The target was the CRISPR-associated endoribonuclease Cas2 from an unclassified Thermoplasma, and the sequence used may be one domain of the protein. The site lay mainly on its β-strands, which offered aliphatic and aromatic side chains, and extended to loops rich in polar and charged residues.

Target sequence: MYAILVYDVDEKRVSKINKYLKRYLIWVQNSVFEGEITDALLNEMMEGLDERLEEGDSVILYKFKTKGYVDRFIIGEKRDLNVI

The binder was a nanobody (VHH) with this starting sequence: QVQLQESGGGLVQPGGSLRLSCAASGSDISNAIVGWYRQDPGKGRELVALIISGDRAFYAGSVKGRFTISRDNAKNTVYLEMSSLKPEDTAVYYCNAVDPHPSGRFQEFWGQGTQVTVSS

Predicted complex (target, then binder):
Amino acid sequence: MYAILVYDVDEKRVSKINKYLKRYLIWVQNSVFEGEITDALLNEMMEGLDERLEEGDSVILYKFKTKGYVDRFIIGEKRDLNVI
Amino acid sequence: QVQLQESGGGLVQPGGSLRLSCAASGSDISNAIVGWYRQDPGKGRELVALIISGDRAFYAGSVKGRFTISRDNAKNTVYLEMSSLKPEDTAVYYCNAVDPHPSGRFQEFWGQGTQVTVSS
């Protein structure tokens, strides 16, 4: 599958989060990462990312199947502005 | 403050075409992740098309081959060209922009929506 990840973390933690995500995905710009990834590696990445997130942080994950299907997930602090 | 204004919705017959526009003001969205979503009453929003940096586009399977997302950075506008429209494409269509920042924060903006109705 293809994944696009965008994060929202405190600027003092940006380097740490970037260093972690570079193990799995390609840095595009700013807080945006993307690349091909297996389900198993995606789950591993998200588990480790969850351990590194703190209160007030957020992550948006876009997942694309090889046939062009798209899903969107939000992880972290509640942001109800994306639903209705 | 960023504002997104959708336009181009309306009533169209099956097989018809429409072009939706999402014009942004208050900030440049040329590096933003921009998506078109649609929503039936009482349901969650479905992502139908996404455009990211380098004008790379991604589509839901239900619209692939029929819808085209594009960006005109000079006009600070994202388009959704819809063709071969079907009754199941009837929905309110929303534009969404996620603007990531170098500081590690992002901002997310939604438009007010534009109604698309496909009916004979």
């Amino acid at each position: 599958m293809y994944a696009i990840l965008v994060y929202d973390v405190d600027e003092k933690r940006v380097s740490k989060i970037n260093k972690y995500l570079k193990r799995y995905l390609i840095w595009v710009q700013n807080s945006v990462f993307e690349g091909e990834i297996t389900d198993a590696l995606l789950n591993e990445m998200m588990e480790g990312l969850d351990e590194r997130l703190e209160e007030g942080d957020s992550v948006i994950l876009y997942k694309f199947k090889t046939k062009g299907y798209v899903d969107r997930f939000i992880i972290g602090e509640k942001r109800d502005l994306n639903v209705i | 403050q960023v504002q997104l204004q959708e336009s181009g919705g309306g009533l169209v017959q099956p097989g018809g075409s429409l072009r939706l526009s999402c014009a942004a003001s208050g900030s440049d969205i040329s590096n933003a992740i921009v998506g078109w979503y649609r929503q039936d009453p009482g349901k969650g929003r479905e992502l139908v098309a996404l455009i990211i940096s380098g004008d790379r586009a991604f589509y839901a399977g239900s619209v692939k081959g029929r819808f085209t997302i594009s960006r005109d950075n000079a006009k600070n506008t994202v388009y959704l060209e819809m063709s071969s429209l079907k009754p199941e494409d009837t929905a309110v269509y929303y534009c969404n922009a996620v603007d990531p920042h170098p500081s590690g924060r992002f901002q997310e903006f939604w438009g007010q929506g534009t109604q698309v109705t496909v009916s004979s």

Every structure and binding effect described here was predicted by computation, and none was measured. Numbering is sequential along each chain and follows no antibody scheme. Target residues are marked as such, and all others belong to the binder. In each round, a script made substitutions in the working design, meaning the best design so far.

## Round 1: positions 52, 59 and 102

The first round combined p.Ile52Arg and p.Tyr59Val in CDR2 with p.Pro102Val in CDR3. Ile52 had rested against target Ile4 and Pro102 against target Asn30, while Tyr59 had only grazed target Gly68, Tyr69 and Val70. Under these substitutions, predicted affinity fell sharply, and the starting design was kept. The variant could not be placed reliably on the target. Putting a charge against a hydrophobic side chain may have hurt, but no substitution was tested separately.

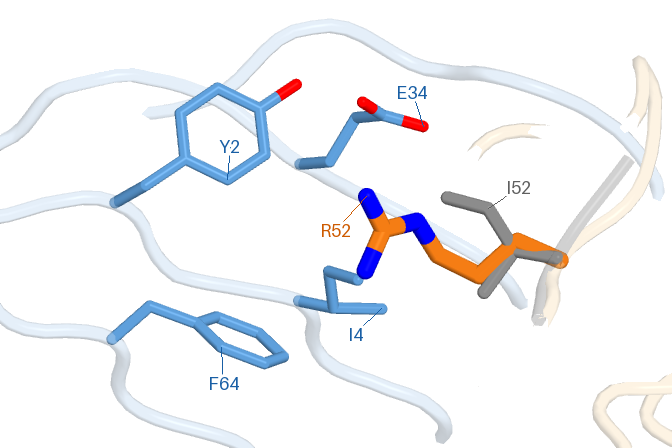
Close-up of p.Ile52Arg with the variant laid onto the earlier pose, showing the old side chain in gray, the new one in orange and target Tyr2, Ile4, Glu34 and Phe64 in blue. Throughout, dashed lines are the polar contacts of just the one model drawn; some don't hold up in repeat predictions, and the text doesn't count them.

## Round 2: position 104

In CDR3, p.Gly104Arg replaced a glycine whose backbone had hydrogen-bonded to that of target Val9. Relative to the working design, the variant was predicted to be a poorer binder and was dropped. Arg104 only brushed target Asp8, and the binder shifted, separating framework Tyr37 from target Arg72 and Leu50 from target Phe64. A side chain here probably prevented the close approach of the backbones.

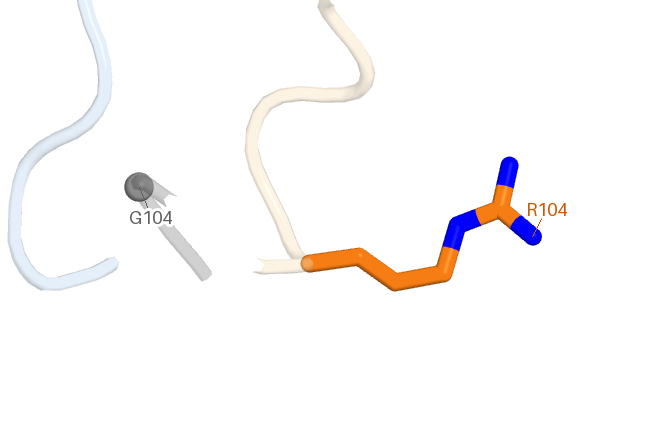
Close-up of p.Gly104Arg, with the old binder laid onto the new pose.

## Round 3: position 108

The substitution p.Glu108Tyr removed a CDR3 carboxylate that had formed a salt bridge with target Arg72. When it was modeled, the stability of the complex was about the same, and Glu108 stayed. Tyr108 leaned on target Ile60, so a hydrophobic contact may have made up for the lost charge pair.

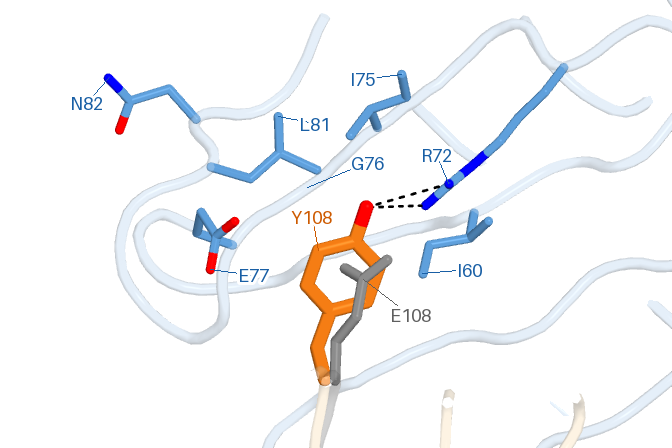
Close-up of p.Glu108Tyr among target residues including Ile60, Arg72 and Leu81.

## Round 4: positions 101 and 106

This round paired p.His101Arg with p.Phe106Thr, both in CDR3. His101 had lightly touched target Asn30 and Ser31, and Phe106 had lain against target Val6, Tyr7, Asp8 and Ile60. Under the pair, predicted affinity went up, and both entered the working design.

Arg101 remained as peripheral as the histidine. Thr106 kept contact with target Val6 and Asp8 and added hydrogen bonds to target Ser31 and the backbone of target Tyr7, although Arg105 stopped packing against target Asp8. A small hydroxyl-bearing residue plausibly suited this partly polar spot better than a phenyl ring, but its effect was not separated from that of Arg101.

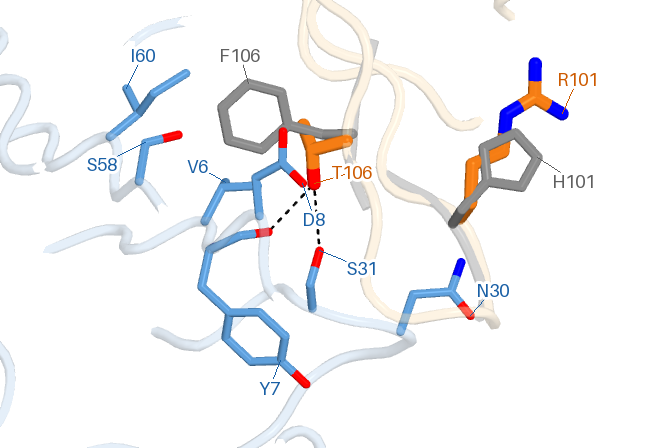
Close-up of p.Phe106Thr and p.His101Arg with target residues including Val6, Tyr7, Asp8, Asn30 and Ser31.

## Round 5: position 108

Next, p.Glu108Asp shortened the CDR3 side chain that had paired with target Arg72 while lying near the like charge of target Asp80. It made the nanobody a much poorer predicted binder than the working design and was discarded.

The salt bridge survived, but hydrogen bonds vanished elsewhere: Gly61 to target Gly68, Pro100 to target Asn30, and Thr106 to target Ser31. Since tyrosine had been tolerated without the bridge, keeping it with a shorter side chain may have pulled the binder out of position.

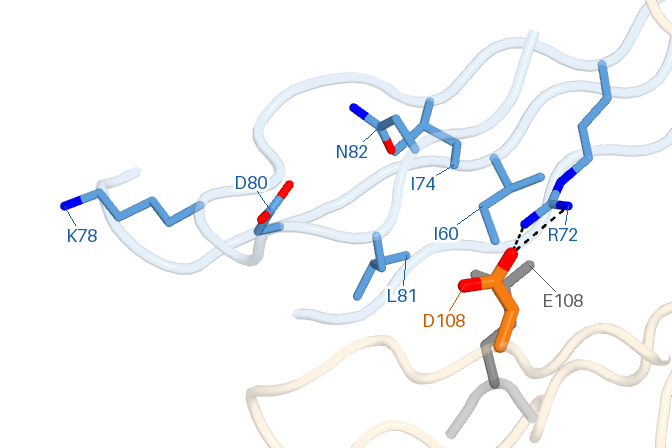
Close-up of p.Glu108Asp with target residues including Arg72, Lys78 and Asp80.

## Round 6: positions 102 and 104

In CDR3, p.Pro102Lys and p.Gly104Thr replaced the proline that had met target Asn30 and the glycine bonded to target Val9. When they were modeled, the complex was strongly destabilized, and neither was kept. Lys102 found no lasting partner, Thr104 only skimmed target Asp8 and Val9, and Thr106 came away from target Val6. Losing the backbone bond echoed round 2, though removing the proline's rigidity could also have mattered.

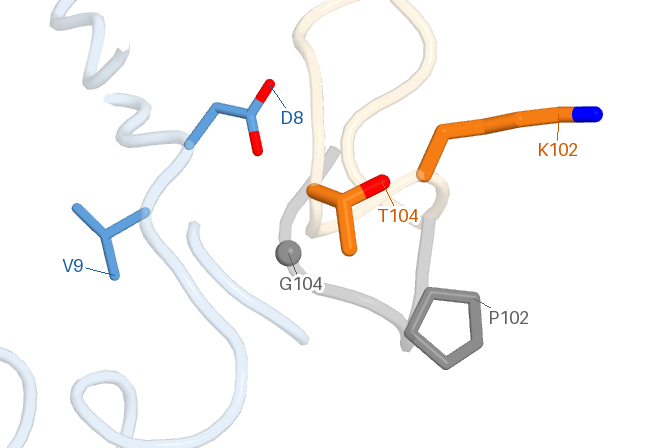
Close-up of p.Gly104Thr and p.Pro102Lys with target Asp8 and Val9, the old binder laid onto the new pose.

## Round 7: position 99

The substitution p.Asp99Ile changed a CDR3 residue that had made no consistent contact with the target. Under it, computed affinity rose, and Ile99 was carried forward. The isoleucine made no consistent contact either, so the contacts did not explain the gain. An effect on the loop's own shape was one possibility.

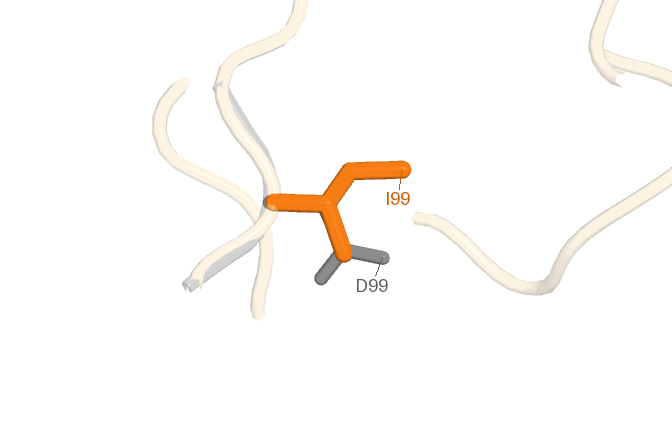
Close-up of p.Asp99Ile, with no target residue near enough to be drawn.

## Round 8: positions 54 and 56

CDR2 received p.Gly54Tyr and p.Arg56Glu. Gly54 had lacked a steady partner, whereas Arg56 had formed a salt bridge with target Glu34. Relative to the working design, the pair gave a poorer predicted binder and was set aside.

Tyr54 met target Val28, and Glu56 paired with target Lys67 but sat close to target Glu34. New contacts also joined Ser53 to target Gln29, Pro100 to target Asn30, and Arg105 to target Asp57. Turning attraction into repulsion at target Glu34 probably outweighed these additions.

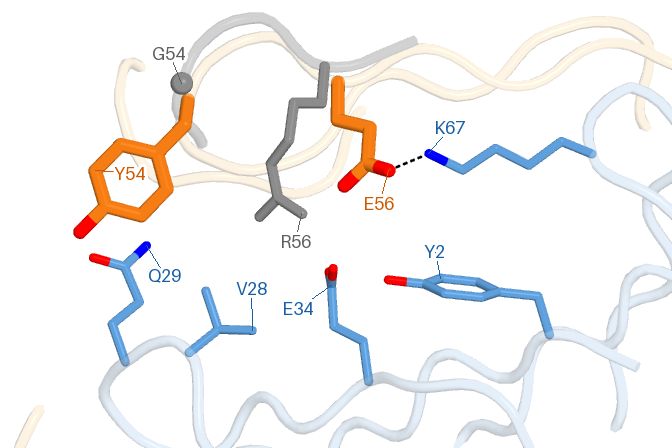
Close-up of p.Arg56Glu and p.Gly54Tyr with target Tyr2, Val28, Gln29, Glu34 and Lys67.

## Round 9: position 52

On its own, p.Ile52Thr altered the CDR2 residue that had packed against target Ile4. The modeled complex was severely destabilized, and Ile52 was retained. No dependable binding arrangement emerged. Threonine is β-branched like isoleucine but smaller and polar, which suggested that this contact needed hydrophobic bulk.

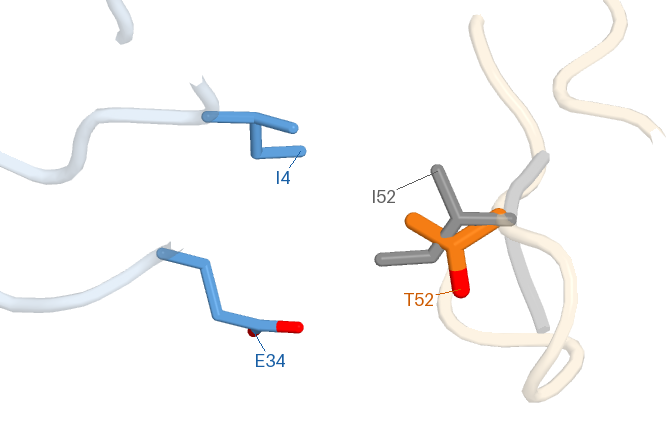
Close-up of p.Ile52Thr with target Ile4 and Glu34, the variant laid onto the earlier pose.

## Round 10: positions 52 and 107

Here p.Ile52Thr, at the contact with target Ile4, came with p.Gln107Asp, at a CDR3 position that had held no stable contact. Under the two, predicted affinity dropped steeply, and the working design stood. The binder's placement was again uncertain. Thr52 alone had caused a similarly large loss, so the round said little about Asp107.

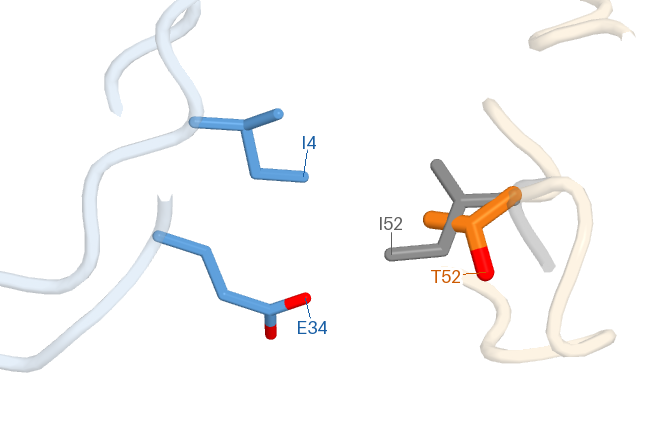
Close-up of p.Ile52Thr beside target Ile4 and Glu34, with this variant laid onto the earlier pose.

## Round 11: position 56

This time p.Arg56Glu was made alone, reversing the CDR2 charge that had paired with target Glu34. The variant was predicted to bind less well than the working design and was not adopted. Glu56 packed and formed a salt bridge with target Lys67, and Tyr59 gained a backbone hydrogen bond to target Val70. However, the new carboxylate still lay near target Glu34, supporting the inference that a positive charge suited this position.

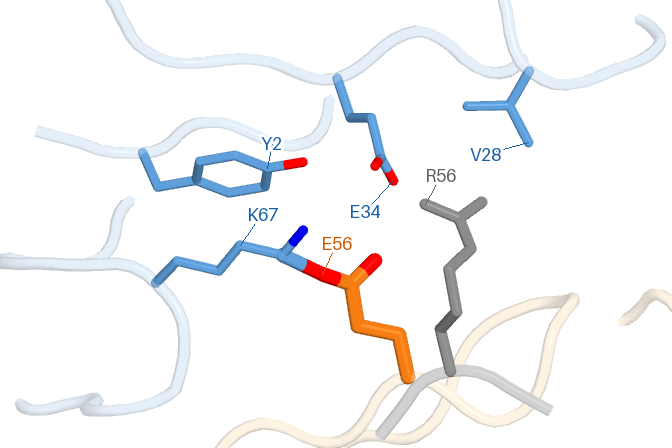
Close-up of p.Arg56Glu with target Tyr2, Val28, Glu34 and Lys67.

## Round 12: positions 52 and 106

This round joined p.Ile52Thr in CDR2 to p.Thr106Leu in CDR3. Ile52 had contacted target Ile4, while Thr106 had packed against target Val6 and Asp8 and hydrogen-bonded with target Tyr7, Asp8 and Ser31. When both were modeled, the complex was greatly destabilized, and both were rejected. No trustworthy pose was found. Leucine lacks threonine's hydroxyl, but any cost of that could not be distinguished from the effect of Thr52.

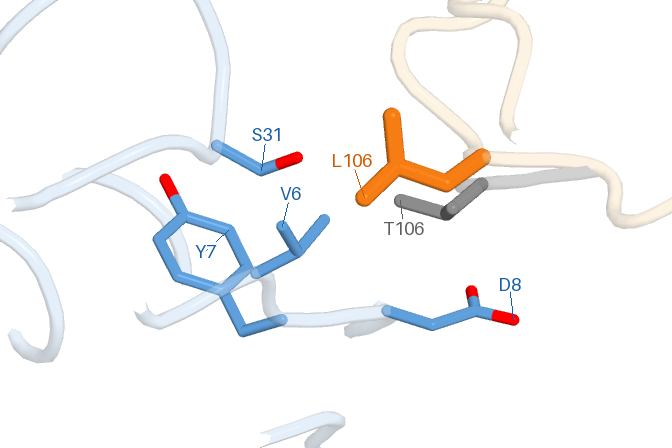
Close-up of p.Thr106Leu with target Val6, Tyr7, Asp8 and Ser31, the variant laid onto the earlier pose.

## Round 13: position 104

The substitution p.Gly104Ala added just a methyl group where the CDR3 backbone had bonded to target Val9. Under it, predicted affinity went far down, and the glycine stayed.

Ala104 lost that bond and merely grazed target Asp8. Arg105 lost its packing and salt bridge with target Asp10, and Thr106 its contact with target Val6. Since both small and large replacements hurt, the loop probably relied on a backbone conformation or tight fit that glycine allowed.

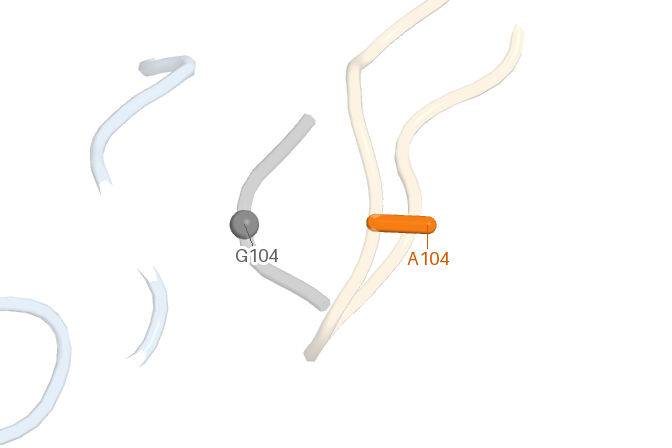
Close-up of p.Gly104Ala, with the old binder laid onto the new pose.

## Round 14: positions 54, 55 and 56

Adjacent CDR2 residues were changed by p.Gly54Tyr, p.Asp55Gly and p.Arg56Glu. Of the originals, only Arg56 had steadily engaged the target, at target Glu34. Relative to the working design, the result was a poorer predicted binder and went no further.

Tyr54 lay against target Val28 and hydrogen-bonded to target Glu34, Gly55 had no regular partner, and Ile52 lost its contact with target Ile4. Glu56 again sat near target Glu34, and removing the neighboring Asp55 apparently did not offset that repulsion.

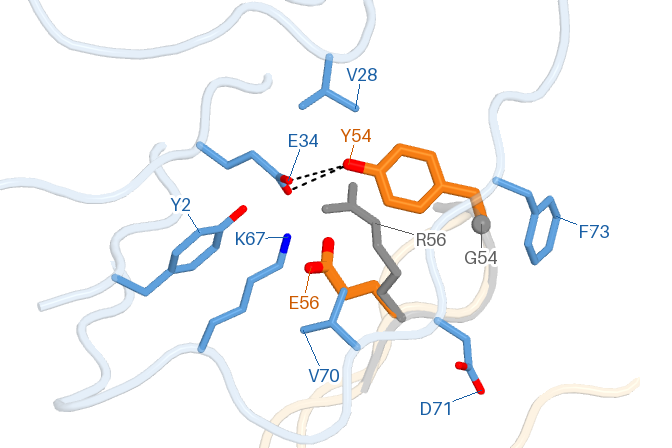
Close-up of p.Arg56Glu and p.Gly54Tyr with target residues including Val28, Glu34 and Lys67, the old binder laid onto the new pose.

## Round 15: positions 52, 101 and 103

In this round, p.Ile52Val in CDR2 accompanied p.Arg101Asp and p.Ser103Gly in CDR3. Ile52 had rested on target Ile4, while Arg101 had brushed target Asn30 and Ser103 had brushed target Val9, Glu11 and Val14. When the set was modeled, the complex was heavily destabilized, and none was kept.

Val52 scarcely reached target Ile4 and Glu34, while Asp101 and Gly103 kept the same faint contacts. Pro100 gained packing with target Asn30, but Arg105 lost packing with target Asp10 and Thr106 lost its backbone hydrogen bond to target Asp8. Valine may have been too short, although the CDR3 changes could equally have unsettled that loop.

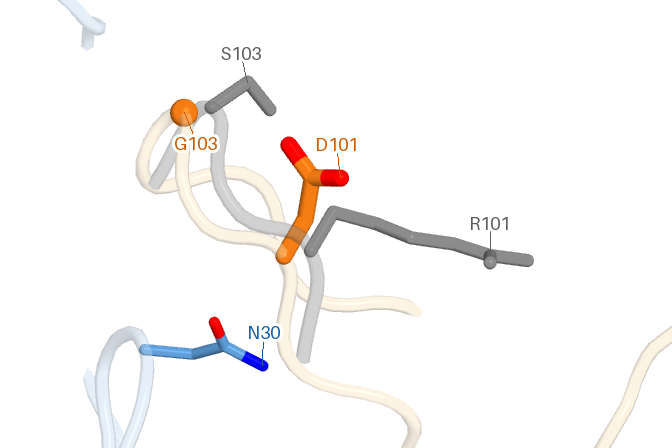
Close-up of p.Ser103Gly and p.Arg101Asp with target Asn30.

## Round 16: positions 28, 54 and 107

The substitutions were p.Asp28Ser in CDR1, p.Gly54Tyr in CDR2 and p.Gln107Asp in CDR3. None of the old residues had touched the target consistently. Under the three, predicted affinity went up, and all joined the working design. Asp107 formed a salt bridge with target Arg79, while Ser28 and Tyr54 made no lasting contact. The charge pair was the most direct explanation, though no variant isolated it.

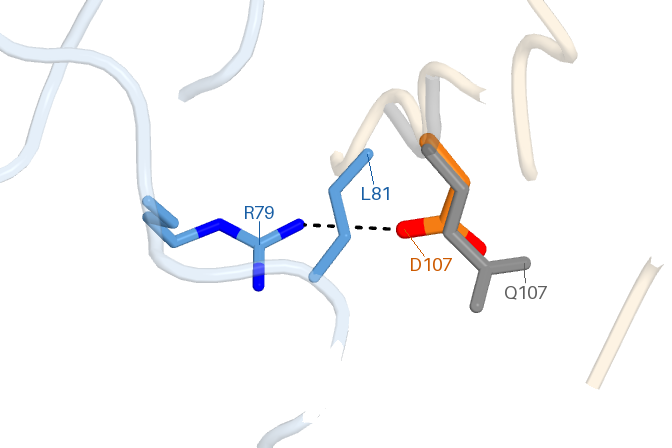
Close-up of p.Gln107Asp with target Arg79 and Leu81.

## The resulting design

The design from round 16 was the best overall. It carried p.Asp28Ser, p.Gly54Tyr, p.Asp99Ile, p.His101Arg, p.Phe106Thr and p.Gln107Asp, and was predicted to bind far better than the starting design, with a confidently modeled interface.

Final sequence: QVQLQESGGGLVQPGGSLRLSCAASGSSISNAIVGWYRQDPGKGRELVALIISYDRAFYAGSVKGRFTISRDNAKNTVYLEMSSLKPEDTAVYYCNAVIPRPSGRTDEFWGQGTQVTVSS

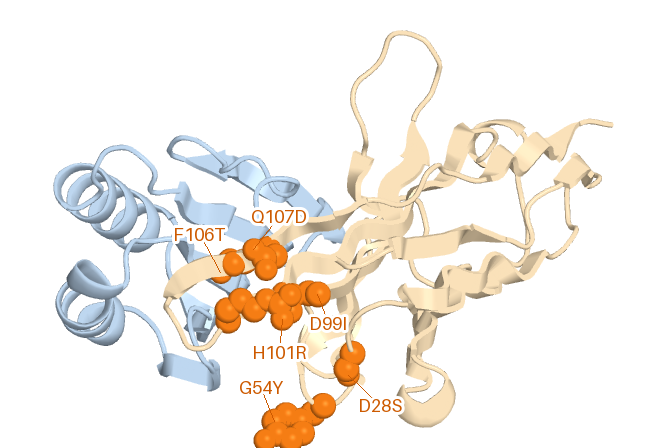
The whole final complex, with the target in pale blue, the binder in pale orange and side chains that differ from the start as orange spheres.

## What the predictions favored

The favored designs covered the target's strands with hydrophobic side chains. Ile33, Leu47, Leu50, Ile52, Phe58 and Val98 together met target Tyr2, Ile4, Val32, Ile60, Tyr62, Phe64 and Val70. Of these binder residues, only Ile52 was varied, and every variant lacking it fared far worse. Nearby, the predictions preferred the positive Arg56 opposite target Glu34.

In CDR3, they favored glycine at 104 for its backbone bond to target Val9, next to Arg105, which paired with target Asp8 and Asp10. A small hydrogen-bonding threonine at 106 and an aspartate at 107 facing target Arg79 each belonged to a favorable combination, and isoleucine at 99 helped without steady target contact. Position 108 accepted glutamate, which finally paired with target Arg72 and Lys78, and in the starting design it also tolerated tyrosine.

The predictions argued against a smaller or polar residue at 52, a negative charge at 56, any side chain at 104 and aspartate at 108.